Binder edits against a hemerythrin-like protein

The target is a hemerythrin-like domain-containing protein from Burkholderiales.

Target sequence: MAHLNWTPDLETGIREIDGQHKRIVDYINQLYDARDHHDREAVGAVIDEMVDYTLSHFAFEESLMADAGYMFAGPHKKVHDLFTRKVGEYRMRFEAGEDVASELHAMLSRWLFNHIRNDDRSYADAVKVYLKNVSHGEADMKAQIKEELIRELQLKKKRGFFARMFGRDD

Starting minibinder: MEEAFEFLVIFFFFVLSSLIDLGELEEDDFDEAFERFLEYLASLSREELERLVEEVEDMDAEEMIDFIERFR

Folding the sequences together gives this model.
Amino acid sequence: MAHLNWTPDLETGIREIDGQHKRIVDYINQLYDARDHHDREAVGAVIDEMVDYTLSHFAFEESLMADAGYMFAGPHKKVHDLFTRKVGEYRMRFEAGEDVASELHAMLSRWLFNHIRNDDRSYADAVKVYLKNVSHGEADMKAQIKEELIRELQLKKKRGFFARMFGRDD
Amino acid sequence: MEEAFEFLVIFFFFVLSSLIDLGELEEDDFDEAFERFLEYLASLSREELERLVEEVEDMDAEEMIDFIERFR
């Protein structure tokens, strides 16, 4: 395994969120380094710090989604709850003496990219329009954003479903 | 059927995709579970769909996993 590299397609365009996501990437890379050095105490410290930071990050995202009236804030929070449960399981297995660092790192690497690209970018568009409209006060814009987001999610569902069935173009 | 149905479809899509990314489900399980869920939703009245929205919104992570397992 190697360090994760930050790529522009991970950027939401919300400065605070992008900074927080970069910090989470840094924690994932610290986990790799602690595992690579066989330093169990360092692995435990990184797990604890990463869990605490991620919970704070989720609370911030959920607050932004609520303020913006993002239609899928509820489903997005459920995704956060599932992640939190899963990391808690890894923490418990670690405290029980299991060597979880490689498995955890692989899961975090996969989860981070998919969550940011698929879930966080969806709310980012709504939040950016909301922040723009706070100075303009347009209820019509809010209804328009909601309609466009539903349409985009429906298109992603259709594309993803058929891509899984017909994912090779030869 | 409109808003409640669409919300539940998107909810299930988000949760199912997340469980795959977390390693709780295999990618190959996605389509069958999703089809079974759609069949379940199709069997519900409008009132039952609206009640289900309230139920899923109140679920914790363990309840969500148990709920999804009904459709594997």

Every structure here, and every gain, loss or lack of change in binding, is computed rather than measured.

The first mutant combines L19E, E24P, D31E and D58E, and is predicted to weaken binding greatly. It has no reliable pose, so only the old contacts offer clues. Binder Leu19 rests on target Leu82, a hydrophobic partner poorly suited to glutamate, and proline cannot replace the salt bridges from binder Glu24 to target Arg85 and Lys86. The two aspartates only graze the target. The starting design remains the parent sequence.

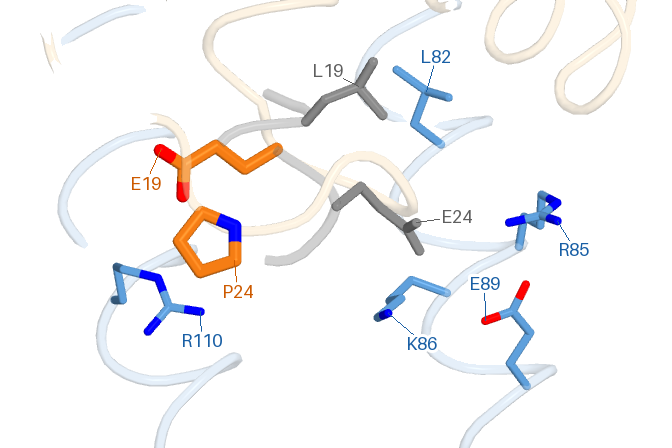
E24P and L19E overlaid on the earlier pose near target Leu82, Arg85 and Lys86, with old side chains gray, new ones orange and target residues blue. Only one of the repeated predictions is pictured each time, with dashes for its possible hydrogen bonds; some don't hold up in repeat predictions, and the text doesn't count them.

S18L with F30S also brings a large predicted loss of binding, and again no pose can be trusted. Binder Ser18 sits against target Val79, where leucine may need more room. Binder Phe30 has no lasting target contact, but replacing it with serine could loosen the binder's own fold. The two effects cannot be separated, and neither edit is kept.

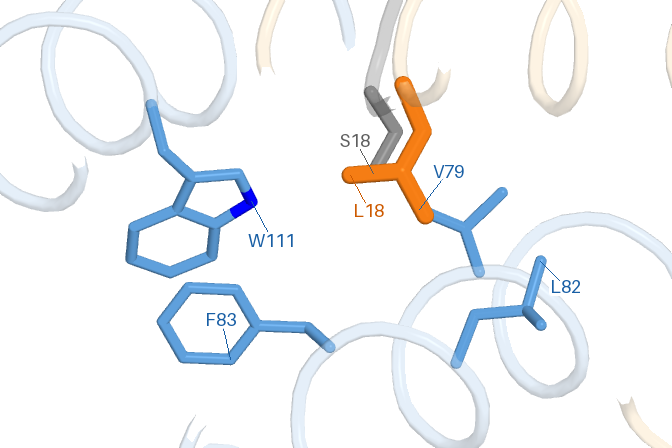
S18L beside target Val79, Leu82, Phe83 and Trp111.

F14M is predicted to strengthen binding. In the binder's first helix, methionine keeps the phenylalanine's contacts with target Pro75, His76 and Val79, and reaches Asp119 in place of Leu153. Binder Phe34 also picks up target Phe162. A flexible hydrophobic chain may fit this site better than a rigid ring. This mutant becomes the parent sequence.

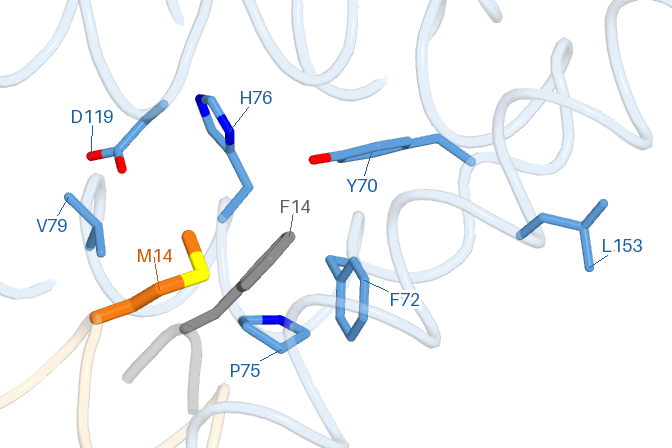
F14M among target Pro75, His76, Val79, Asp119 and Leu153.

Together, E6Q, M14W, L19K and L22V are predicted to weaken binding sharply. Binder Gln6 gains target Met71, and Trp14 adds Phe72 and Ser122 but lets go of Val79. Binder Lys19 no longer holds target Leu82, while the shorter Val22 loses both Leu82 and Phe83. The new peripheral contacts seem not to make up for the thinner hydrophobic packing, though no single edit can be blamed. All are dropped.

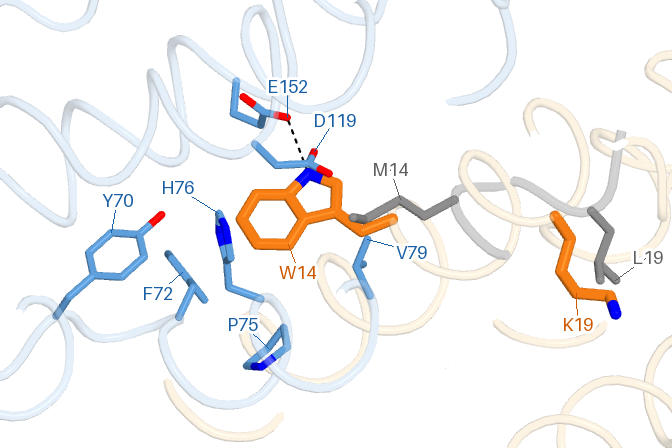
M14W and L19K, with target Phe72, Pro75, His76, Val79 and Asp119.

The pair E6R and F7Y improves predicted binding. Binder Arg6 just brushes target Phe72, where glutamate had no stable partner, and Tyr7 lies on target Pro75 as phenylalanine did. Aromatic rings generally pack well against proline, but such similar contacts do not explain the gain. Both edits enter the parent sequence.

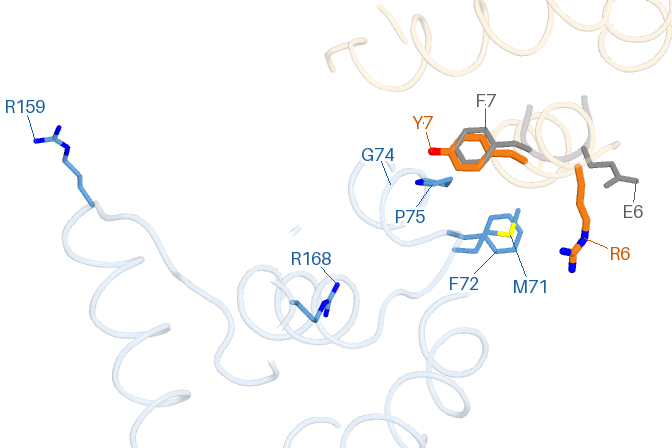
E6R and F7Y near target Met71, Phe72, Gly74 and Pro75.

F13R is predicted to strengthen binding as well. Binder Phe13 touched target Lys157 in the starting design, but it has no persistent target contact in the parent sequence, and neither does arginine. The interface offers no explanation for the improvement. Arg13 is carried forward.

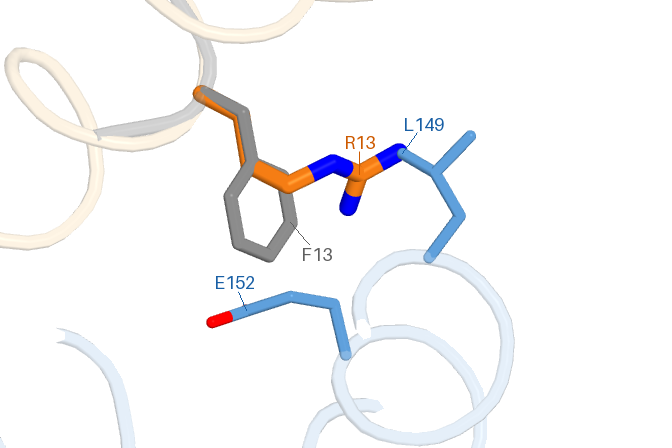
F13R near target Leu149 and Glu152, with the old binder overlaid on the new pose.

With I10E, R13Y, E57D and M64I, the model predicts stronger binding. Each binder position keeps its role: Glu10 lies on target Phe72, Tyr13 stays free of steady contact, Asp57 retains a backbone hydrogen bond to target Lys78, and Ile64 packs against Lys78 and Leu82. Binder Ala61 also gains a contact with target Asp81. A subtle improvement in fit is possible, but cannot be assigned to one edit. All four join the parent sequence.

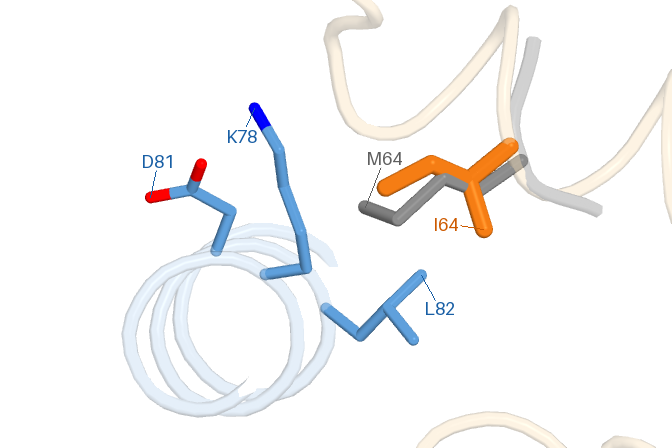
M64I beside target Lys78, Asp81 and Leu82.

The mutant carrying R6Y, V15F, L22M and A61W is predicted to bind far more weakly. Binder Tyr6 meets target Leu153, Phe15 spreads from Leu82 onto Lys78 and Val79, Met22 keeps the leucine's partners, and Trp61 trades Asp81 for Leu82. The binder shifts, gaining a salt bridge from its Glu10 to target Lys156, but its Phe11 leaves Pro75 and Lys78 and its Ser18 leaves Val79. Two new rings around Leu82 may push the helices out of place. The parent sequence stands.

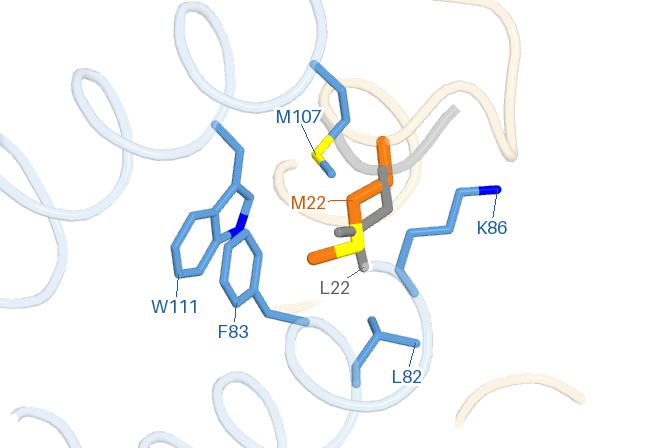
L22M among target Leu82, Phe83, Lys86, Met107 and Trp111, with the old binder overlaid on the new pose.

V15T and D60N leave predicted binding about the same. Threonine has nearly the shape of valine and still touches target Leu82, which probably explains the tolerance. Binder position 60, in a loop, has no regular target partner with either side chain. Binder Ala61 loses target Asp81 at no evident cost. The edits are not adopted.

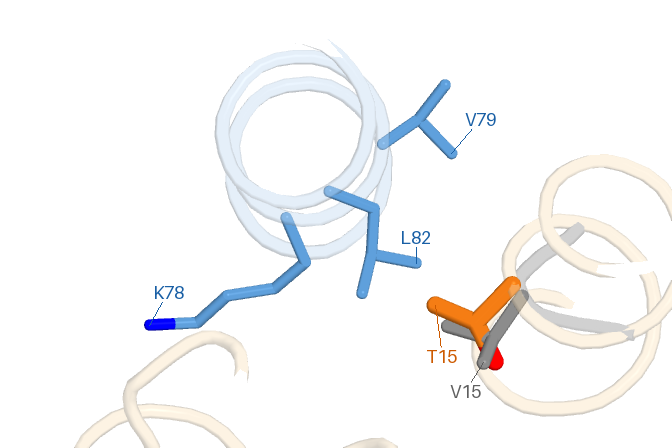
V15T near target Lys78, Val79 and Leu82.

S18Y is predicted to weaken binding. Where binder Ser18 touched only target Val79, tyrosine also reaches Leu82, Phe83 and Trp111 and hydrogen bonds to the Leu82 backbone. However, the pose moves: binder Leu19 and Leu22 both come off Leu82, and binder Asp21 loses its packing on target Arg110. The ring appears to win its contacts by displacing its neighbors, so serine stays.

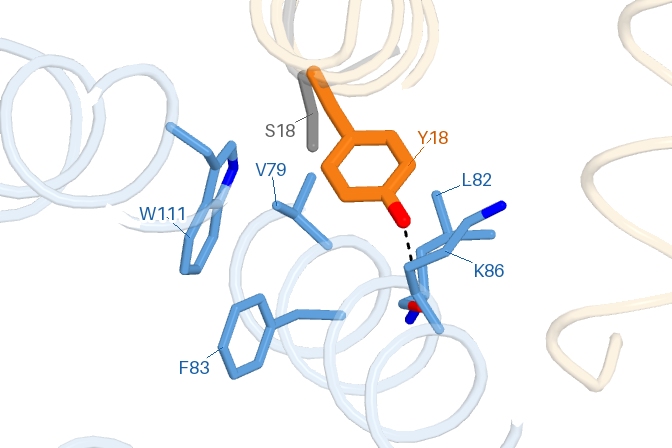
S18Y against target Val79, Leu82, Phe83 and Trp111, with the old binder overlaid on the new pose.

For S18F with A61K, the predicted weakening is large. Binder Phe18 packs on the same target residues as the tyrosine did, and binder Leu19, Asp21 and Leu22 suffer the same losses, again suggesting too much bulk at position 18. Binder Lys61 keeps the alanine's contacts with target Asp81 and Arg85, though a positive charge near that arginine could add to the cost. The mutant is set aside.

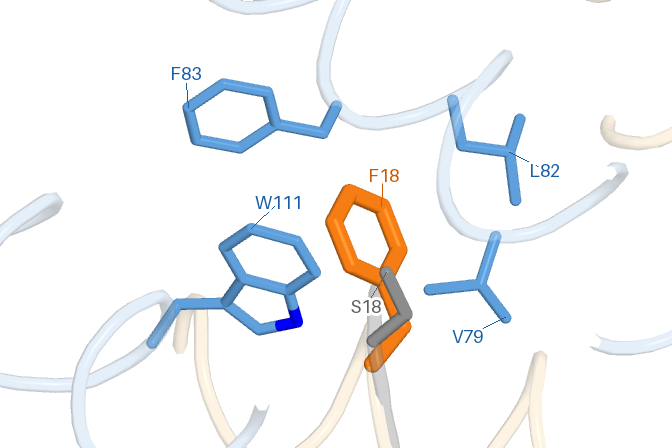
S18F against target Val79, Leu82, Phe83 and Trp111.

E24Q makes little difference to predicted binding. In the parent sequence, this binder loop glutamate forms a salt bridge with target Lys86 but also lies near the like charge of target Glu89. Glutamine hydrogen bonds to Lys86 instead, so the lost attraction and the relieved repulsion may roughly cancel. Glu24 is retained.

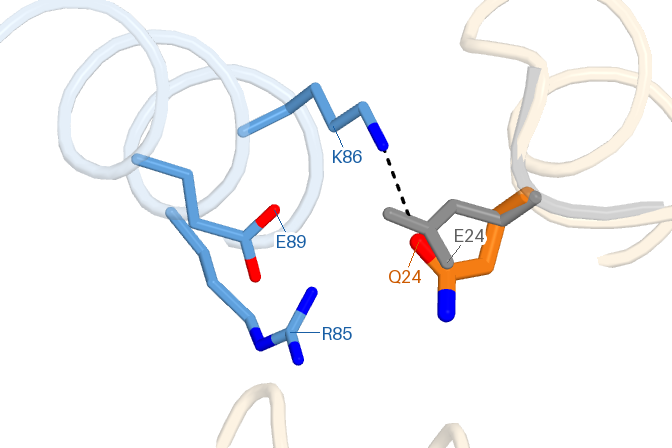
E24Q near target Arg85, Lys86 and Glu89.

Predicted binding is essentially unchanged by I65M. From the binder's fourth helix, methionine covers target Leu82 and Arg85 just as isoleucine does. Either hydrophobic chain seems adequate here, and the parent sequence keeps isoleucine.

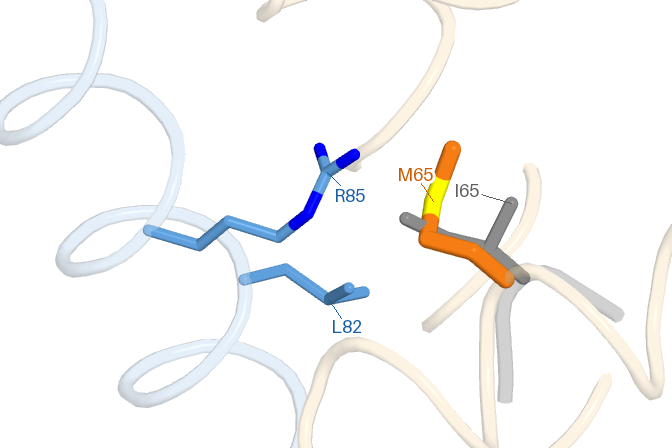
I65M beside target Leu82 and Arg85.

E62Y is likewise predicted to be neutral for binding. Tyrosine gives up the salt bridge from binder Glu62 to target Arg85 but still packs against that arginine, and binder Glu24 gains packing on target Lys86. The charge pair may be worth little, or the ring may compensate for it. The edit is not taken up.

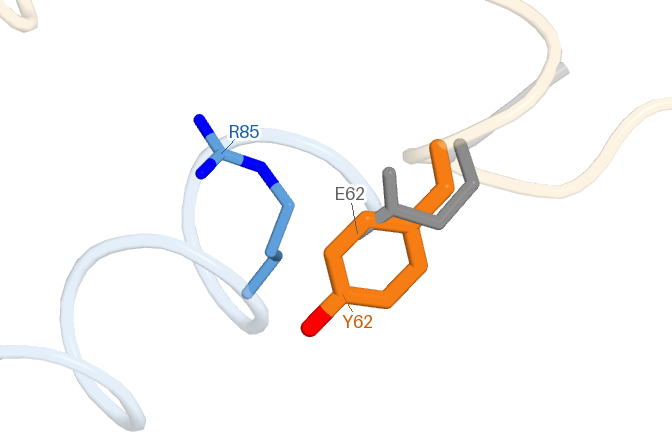
E62Y next to target Arg85.

Combining L22E, V56E, M59Q and E62Y is predicted to weaken binding severely. Binder Glu22 forms a salt bridge with target Arg85 and a hydrogen bond to the Phe83 backbone, but abandons the leucine's packing on Phe83, Met107 and Trp111. Binder Glu56 settles on target Lys78, which valine only skimmed, Gln59 keeps the backbone hydrogen bond to it, and Tyr62 again rests on Arg85. Since E62Y alone is neutral, a charge at the hydrophobic site of Leu22 is a likely cause, though the other two edits could also disturb the binder. None is kept.

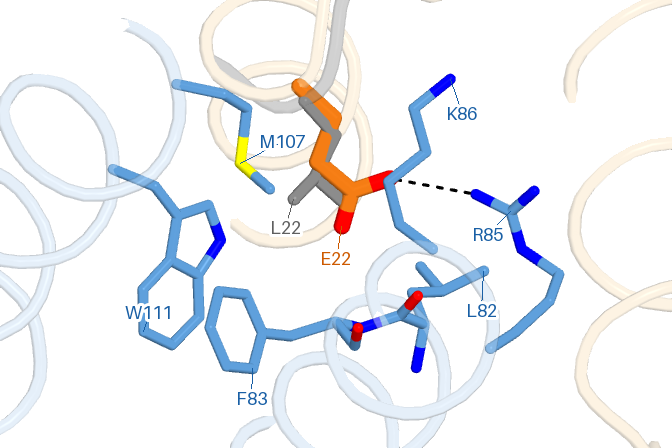
L22E with target Leu82, Phe83, Arg85, Lys86, Met107 and Trp111.

The best design overall is the mutant that introduced I10E, R13Y, E57D and M64I. It differs from the start by E6R, F7Y, I10E, F13Y, F14M, E57D and M64I, has a confidently modelled interface, and is predicted to bind much more strongly.

Final sequence: MEEAFRYLVEFFYMVLSSLIDLGELEEDDFDEAFERFLEYLASLSREELERLVEEVDDMDAEEIIDFIERFR

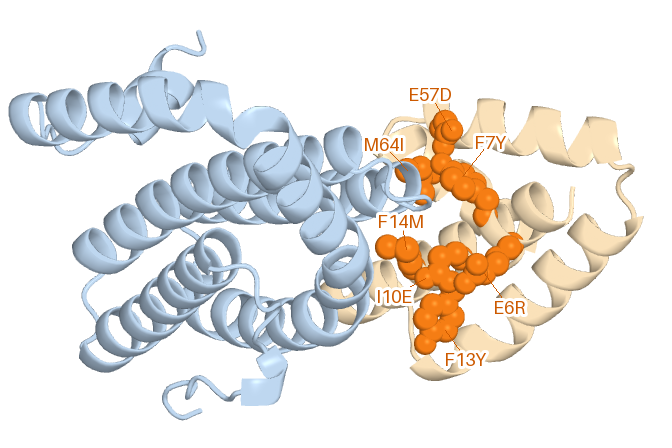
The final complex, with the target pale blue, the binder pale orange and the side chains that differ from the start as orange spheres.

The predictions favor a binder that covers target Leu82 with moderately sized, mostly hydrophobic side chains at positions 15, 19, 22, 64 and 65, with threonine tolerated at 15 and methionine at 65. Binder Leu22 also reaches target Phe83, Met107 and Trp111. At binder position 14, methionine is preferred to phenylalanine against target Pro75, His76 and Val79, with the rings of binder Tyr7 and Phe11 also resting on Pro75. Position 18 does best with its small serine.

Around this core, the modelled interface has hydrogen bonds from binder Asp21 to target Arg110 and Asn114, and from the binder backbone at 57 and 59 to target Lys78. The salt bridges at binder positions 24 and 62 each appear replaceable by an uncharged side chain that keeps contact. The predictions argue most clearly against a ring at 18. On evidence from combined edits only, they also discourage charge at 19 or 22, a shorter chain at 22, and large side chains at 14, 15 and 61. Extra contacts from one residue are not expected to help when they pull its neighbors off the target.